Target, an ester cyclase from Actinomycetota: MSDYKALVQEMFRAIAAGGDVDAAVDRYLAEDFVEHEEIPGMDNTRDTPRQLFTMMQTAISDFHVDVHDLIQEGDKVVARVSFVGTHTDEFMGIPARGNPVSINAIDVLQFRGDQCVAHWGVMDMADALAQMGAGPPA

Starting binder, a nanobody: QVQLQESGGGLVQAGGSLRLSCVASGRNLENLAMVWFRQAPGKERKFVAAIQGKMALYAESVKGRFTISRDNAKNTVHLQMNSLKPEDTAVYYCHSYDRKEKKEYWGKGTQVTVSS

Predicted starting complex, target first:
Amino acid sequence: MSDYKALVQEMFRAIAAGGDVDAAVDRYLAEDFVEHEEIPGMDNTRDTPRQLFTMMQTAISDFHVDVHDLIQEGDKVVARVSFVGTHTDEFMGIPARGNPVSINAIDVLQFRGDQCVAHWGVMDMADALAQMGAGPPA
Amino acid sequence: QVQLQESGGGLVQAGGSLRLSCVASGRNLENLAMVWFRQAPGKERKFVAAIQGKMALYAESVKGRFTISRDNAKNTVHLQMNSLKPEDTAVYYCHSYDRKEKKEYWGKGTQVTVSS
């Protein structure tokens, strides 16, 4: 029985600060990967997580993933995580104010061999924007 | 010098629709993130929606009702507002951040008033 939980931890470590997001996507996400999380304007391919994590890694210093729970059933892993760091560069038009951020997420990842072929999830981006102080400075 | 100009505000009944536009001069918007903010009377200015490349983000209170889009040919960003509610009443501001120059640009705002 494959230990997909270990693969999930490897994937999250690979996108942390100093990591190569493009290499991580090419290594861990299959070419036929399907993104089931609807992100407005984005397609359902592995380009979606590539763009999102590149943006997060750029905008957030000491970017890393805190893994709270990993639950495996068959070829799927459910991960409860936080994307963590300090907002030090512009994100989606929001200038950095040096605020700490912790973006809570729940991810369902389906595996085929050592690659992820599908992702479902939710990410609390509204709370993330509030933590970044979205809006003009006082 | 970059200038942002909003238009399309007005008075509308609850349930109605409005389309806001933000036209830029002095700079090509194509590669910039563009953001809409709103400020209700007596309240802080709040995030509404942002677009960068294809990716859009929405405040939870407007998700499913508002759509941000960009027309690069006209150097314009739009906010399509459907199913409007009285709590959407605010001055709506267009915003851009220039990462290279580390400067924020704001329009003067356009008033949206939603009546019961």

Numbering runs sequentially along each chain. The site is mostly loops: the nanobody's CDR2 meets target P40, M92 and helical L129, CDR3 meets D89, E90 and P95, and the framework reaches P136. All structures and outcomes here are computed predictions and may not reflect real binding.

Each mutant is compared with the reference, the best design so far.

## Mutant 1

The Y58→F + R99→K variant should bind as well as the reference. In CDR2, F58 still rests on target P40, so the hydroxyl looks dispensable. In CDR3, K99 keeps the salt bridge to target D89 but loses E90. Framework contacts with target G135 and P136 also go.

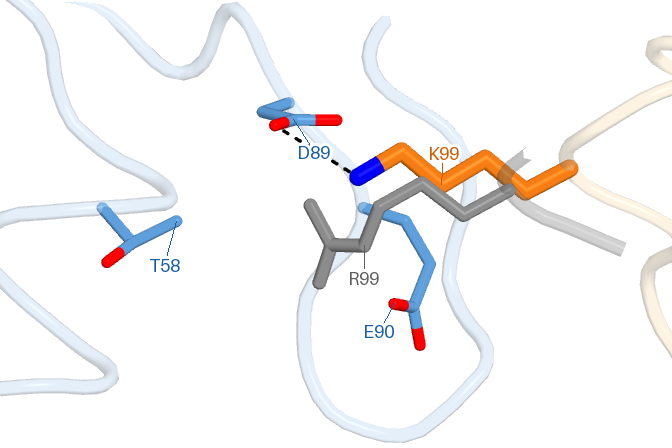
R99→K near target D89 and E90, with the old side chain gray, the new orange and target residues blue. The close-ups each come from a single predicted structure, whose polar contacts are dashed; the description keeps to bonds found in a majority of the models.

## Mutant 2

A33→W + Y97→W seems to diminish affinity sharply, leaving no reliable binding arrangement. In the reference, CDR1's A33 touches target M92, while CDR3's Y97 lies against target E90, G93 and P95. Either tryptophan could crowd this loop.

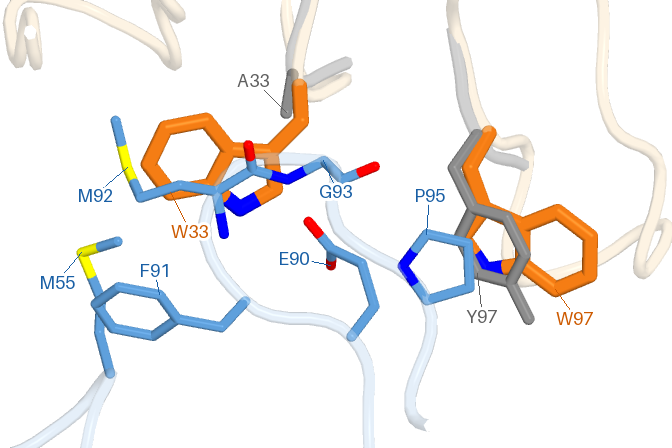
A33→W + Y97→W overlaid on the reference pose near target M92, G93 and P95.

## Mutant 3

With K54→H + A56→Y, predicted association is strongly disfavored, and the model cannot place the binder confidently. In CDR2, K54 only grazes the target, but A56 forms a backbone hydrogen bond with target P40. A tyrosine might obstruct that close approach, though neither replacement is isolated.

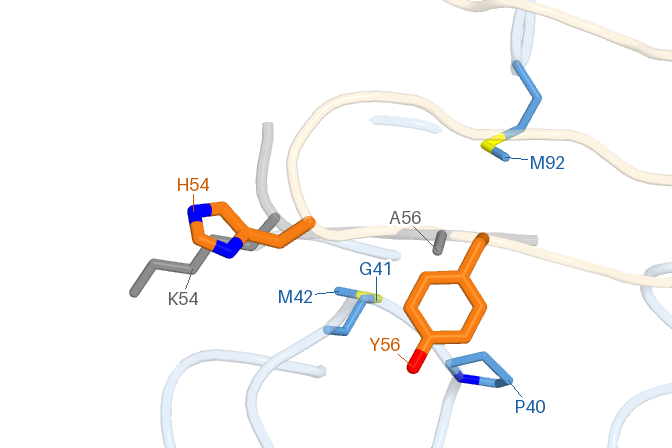
K54→H + A56→Y beside target P40, G41 and M42.

## Mutant 4

The I51→L + Y97→W variant should bind less tightly than the reference. CDR2 position 51 still only brushes target M92, and W97 keeps tyrosine's partners, but contacts with target I39, G135 and P136 disappear elsewhere. Since W97 permits a defined pose here, A33→W probably contributes to mutant 2's larger loss.

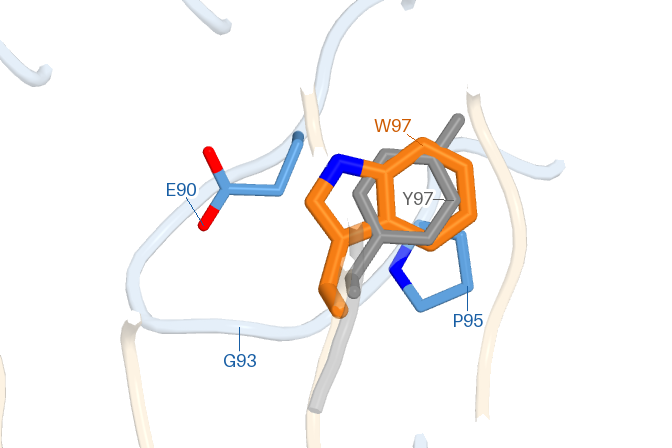
Y97→W against target E90, G93 and P95.

## Mutant 5

L57→Y seems to diminish affinity greatly, and no dependable pose emerges. CDR2's L57 nestles among target M92, M125 and L129. This hydrophobic patch probably suits a compact aliphatic side chain better than a long, hydroxyl-tipped ring.

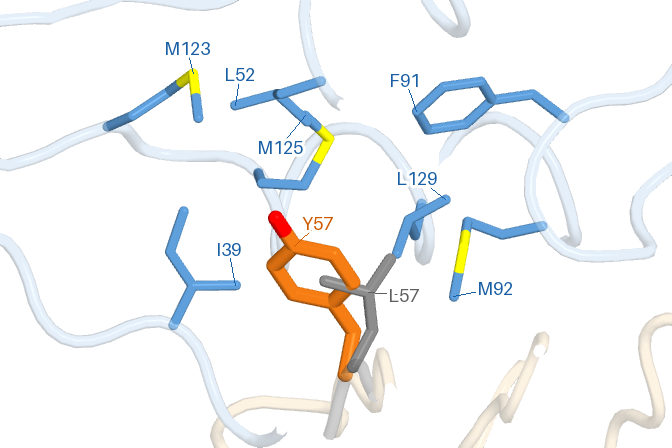
L57→Y among target M92, M125 and L129.

## Mutant 6

For Y58→M + Y97→D, computed association is heavily disfavored, with the binder's placement uncertain. The pair removes the rings resting on target P40 and P95. Aspartate could also repel target E90, but the two replacements' effects cannot be separated.

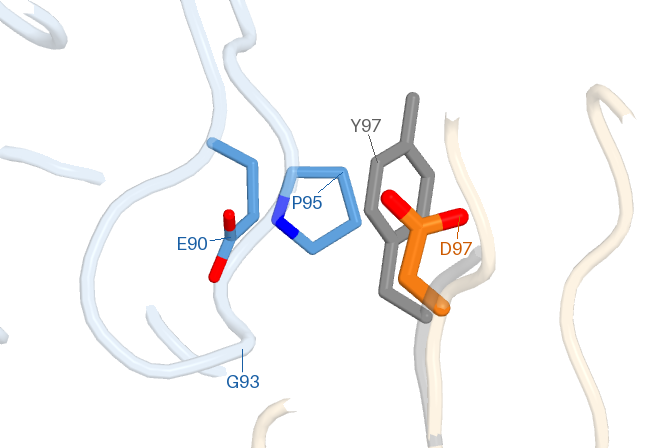
Y97→D overlaid on the reference pose near target E90, G93 and P95.

## Mutant 7

The L57→Q + E104→M variant should bind far less tightly, and yields no convincing complex. Glutamine brings a polar amide to leucine's hydrophobic patch, a plausible cost. Replacing CDR3's E104, which touches target P95, may also matter.

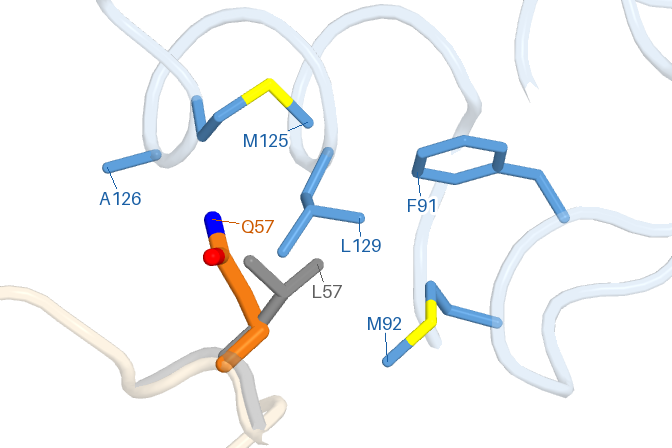
L57→Q overlaid on the reference pose near target M92, M125 and L129.

## Mutant 8

R99→W + E104→L seems to diminish affinity severely, leaving the pose unresolved. R99's salt bridges to target D89 and E90 cannot form with tryptophan, and E104, beside target P95, loses its charge too. Either change could be responsible.

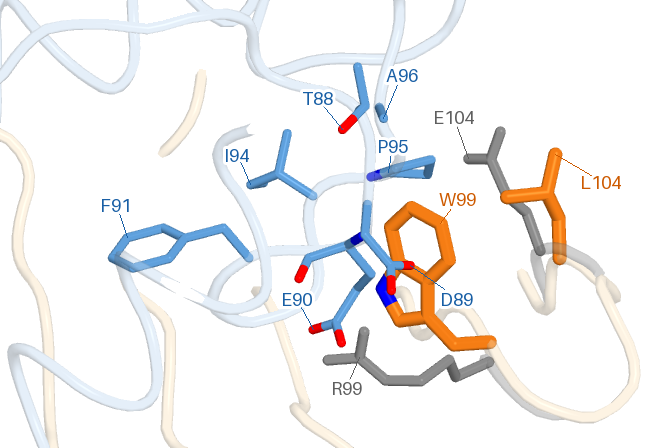
R99→W + E104→L overlaid on the reference pose near target D89, E90 and P95.

## Mutant 9

With R99→L, predicted association is strongly disfavored and no trustworthy pose remains. Leucine's side chain offers the target's acidic D89 and E90 neither charge nor hydrogen bonds, suggesting that position 99 needs a polar partner for them.

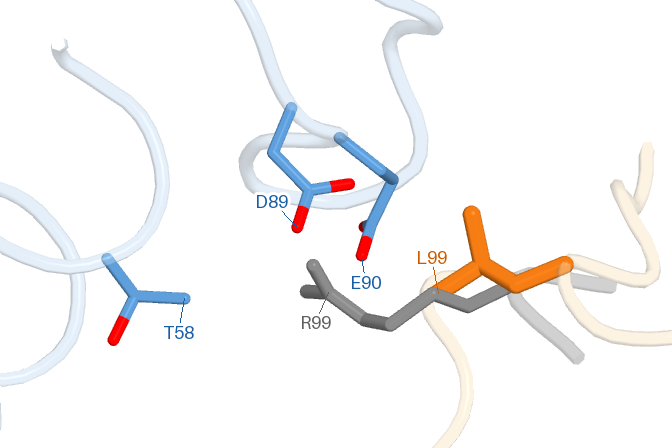
R99→L overlaid on the reference pose near target D89 and E90.

## Mutant 10

The A33→R + M55→F variant should bind much less tightly, with no settled placement. Arginine puts bulk and charge beside target M92. In CDR2, phenylalanine stiffens a flexible side chain fitted among target I39, M42, L52, M55 and M92. Either might disrupt the fit.

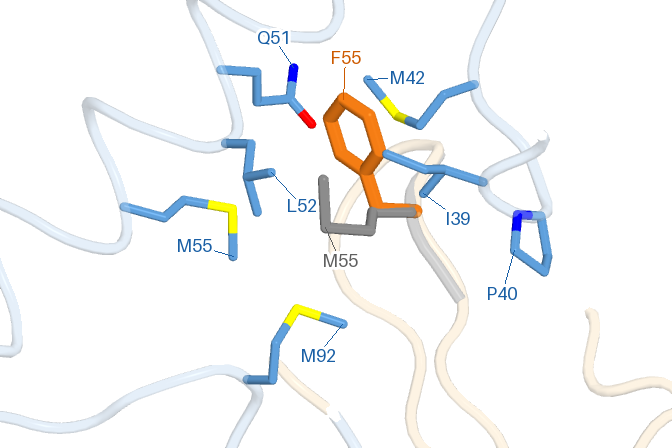
M55→F overlaid on the reference pose near target I39, M42, L52 and M55.

## Mutant 11

Y58→T seems to diminish affinity greatly. Threonine leaves target P40 and merely grazes A126. Framework contacts with target G135 and P136 vanish, but mutant 1 tolerates that, so losing the ring against P40 is the likelier cause in this pose.

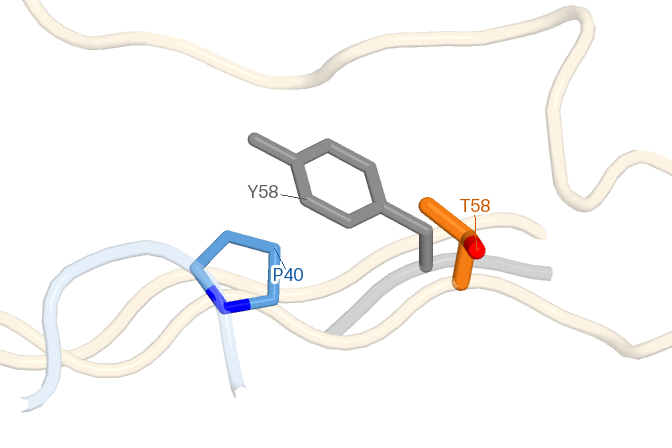
Y58→T beside target P40.

## Mutant 12

With Q52→R + K100→E, predicted association is favored, and this mutant becomes the reference. In CDR2, R52 keeps glutamine's contact with target M92, reaches target M55 and forms a salt bridge with E90. CDR3 position 100 has no lasting target contact before or after. Arginine offers the more visible explanation, but is not tested alone.

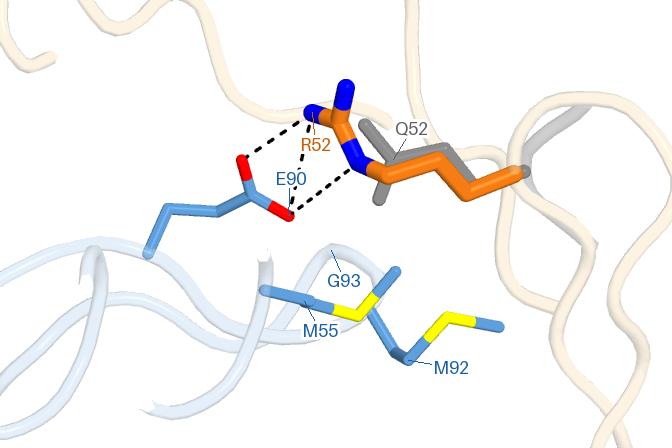
Q52→R near target M55, E90 and M92.

## Mutant 13

The A50→W variant should bind more tightly, and becomes the reference. At this CDR2 position alanine touches only target M92. Tryptophan spans target P40, M92 and L129 and hydrogen-bonds to the M92 backbone, plausibly joining these nonpolar surfaces into one patch.

The pose shifts. Binder V35 moves from target G93 to I94, F37 gains target G133 and E44 gains G135. Binder R52 loses its bridge to E90, and binder M55 leaves target M42.

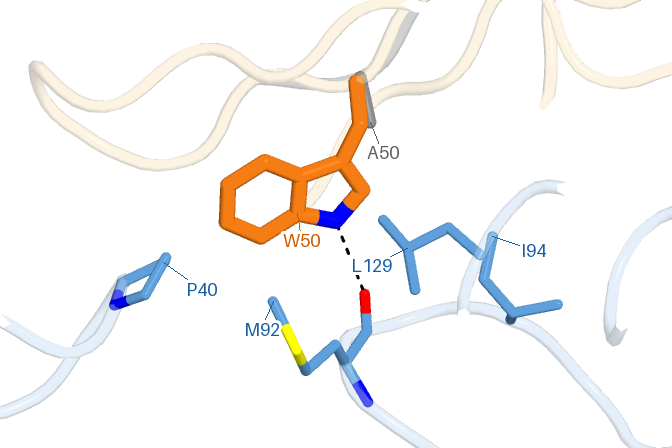
A50→W near target P40, M92 and L129, with the old binder overlaid on the new pose.

## Mutant 14

A33→G seems to diminish affinity. Alanine now only skims target M92 and G93, and glycine makes no persistent contact. Binder R45 also nears the like-charged target R97. So small a contact loss explains little, though glycine may loosen CDR1.

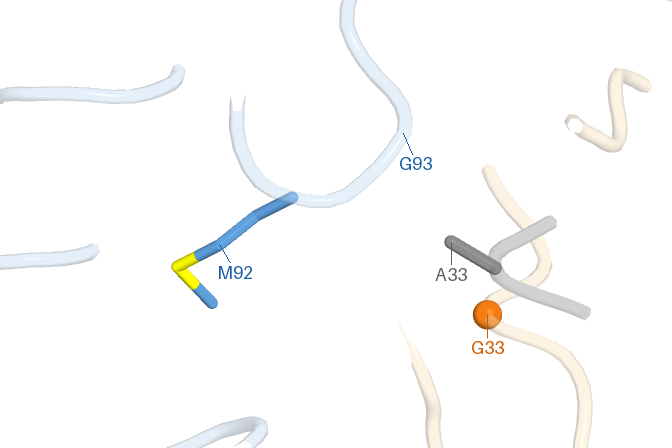
A33→G beside target M92 and G93.

## Mutant 15

With R99→H, computed association is on par with the reference, which stands. A hydrogen bond replaces the salt bridge to target E90, suggesting that a polar contact suffices in this pose. Binder R45 again approaches target R97, so that approach alone is unlikely to explain mutant 14.

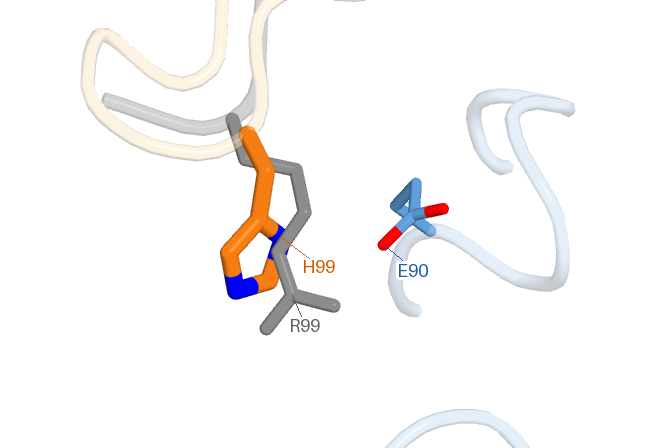
R99→H beside target E90.

## Mutant 16

The Y97→H variant should bind less tightly. Histidine keeps target E90 and G93 but loses P95, perhaps because its smaller, more polar ring covers proline poorly. Binder L57 also loses target A126, and R45 nears target R97.

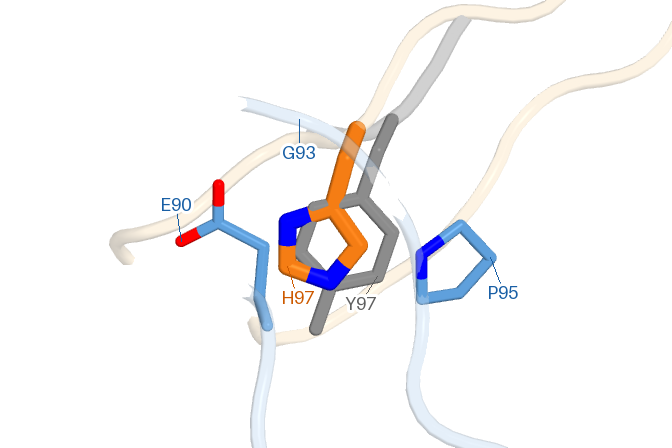
Y97→H near target E90, G93 and P95.

## Mutant 17

M55→W + Y58→V seems to enhance affinity, making this the reference. Binder M55 touches just target P40 in this pose, whereas tryptophan lies along P40, G41, M42 and D43. Binder K54 gains a salt bridge to D43, while Y97 loses target G93.

Position 58 only grazes target A126 before and after, which may be why its ring can now go. The broader loop coverage is a plausible source of the gain, though neither replacement is isolated.

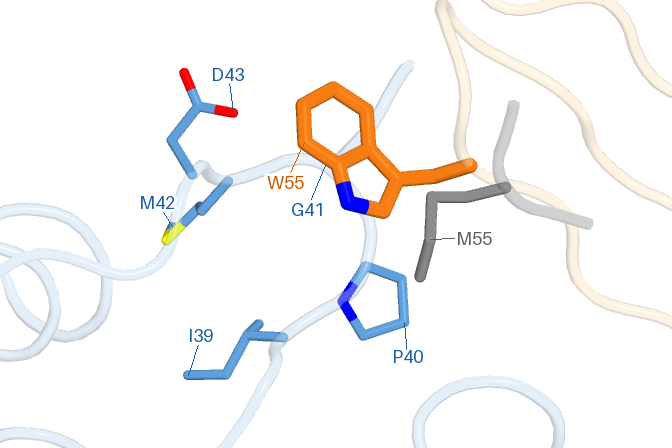
M55→W along target P40, G41, M42 and D43.

## Mutant 18

With R52→L + R99→Y, predicted association is disfavored. L52 retains only a glancing contact with target G41. Y99 hydrogen-bonds to target E90 and the G93 backbone, but gives up salt bridges to D89 and E90. Binder Y97 regains G93, while K54 and W55 lose target D43 and L57 loses L129. Removing two positive charges near acidic residues may contribute.

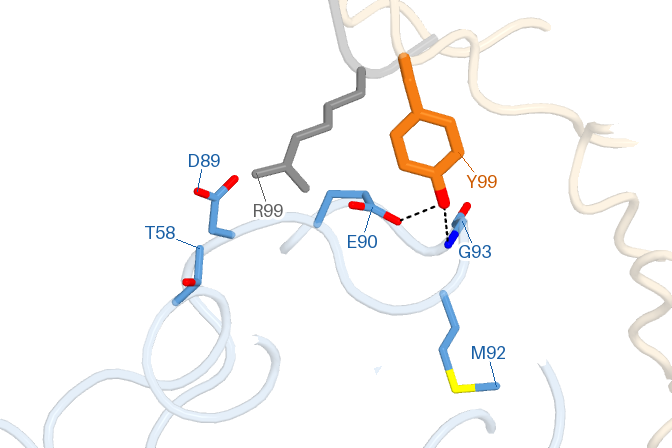
R99→Y near target D89, E90 and G93.

## What the target wants

The best design is mutant 17, carrying A50→W + Q52→R + M55→W + Y58→V + K100→E. It is predicted to bind far better than the start, with a confidently modelled interface.

Final sequence: QVQLQESGGGLVQAGGSLRLSCVASGRNLENLAMVWFRQAPGKERKFVAWIRGKWALVAESVKGRFTISRDNAKNTVHLQMNSLKPEDTAVYYCHSYDREEKKEYWGKGTQVTVSS

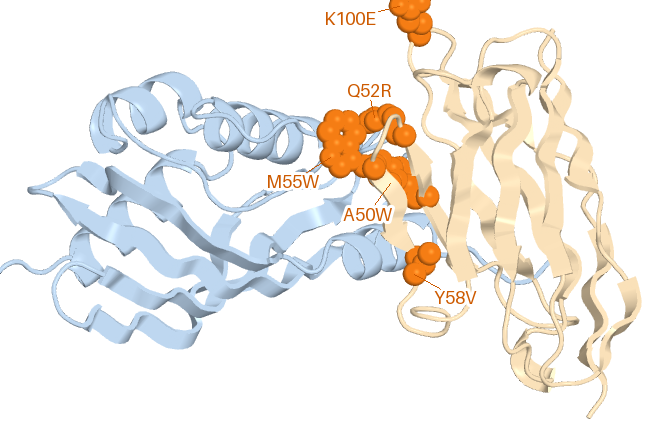
The final complex, with the target pale blue, the binder pale orange and replaced side chains as orange spheres.

The predictions favor a hydrophobic CDR2 center: W50 across target P40, M92 and L129, aliphatic L57 against M125 and L129, and W55 along the P40–D43 loop. Binder Y97 covers target P95, and framework F47 meets target L129 and A130.

Around this center they favor complementary charges: binder K54 with target D43, E104 with target R97, and R99 with target D89 and E90. Lysine or histidine appears tolerable at 99 in the settings tried.

They disfavor leucine at 99, tyrosine at 57, histidine at 97 and glycine at 33. Bulk at 33 or 56 and glutamine at 57 are also suspect, though tested only in pairs. Position 58 seems to need its ring only while it rests on target P40, so each preference should be read alongside its pose.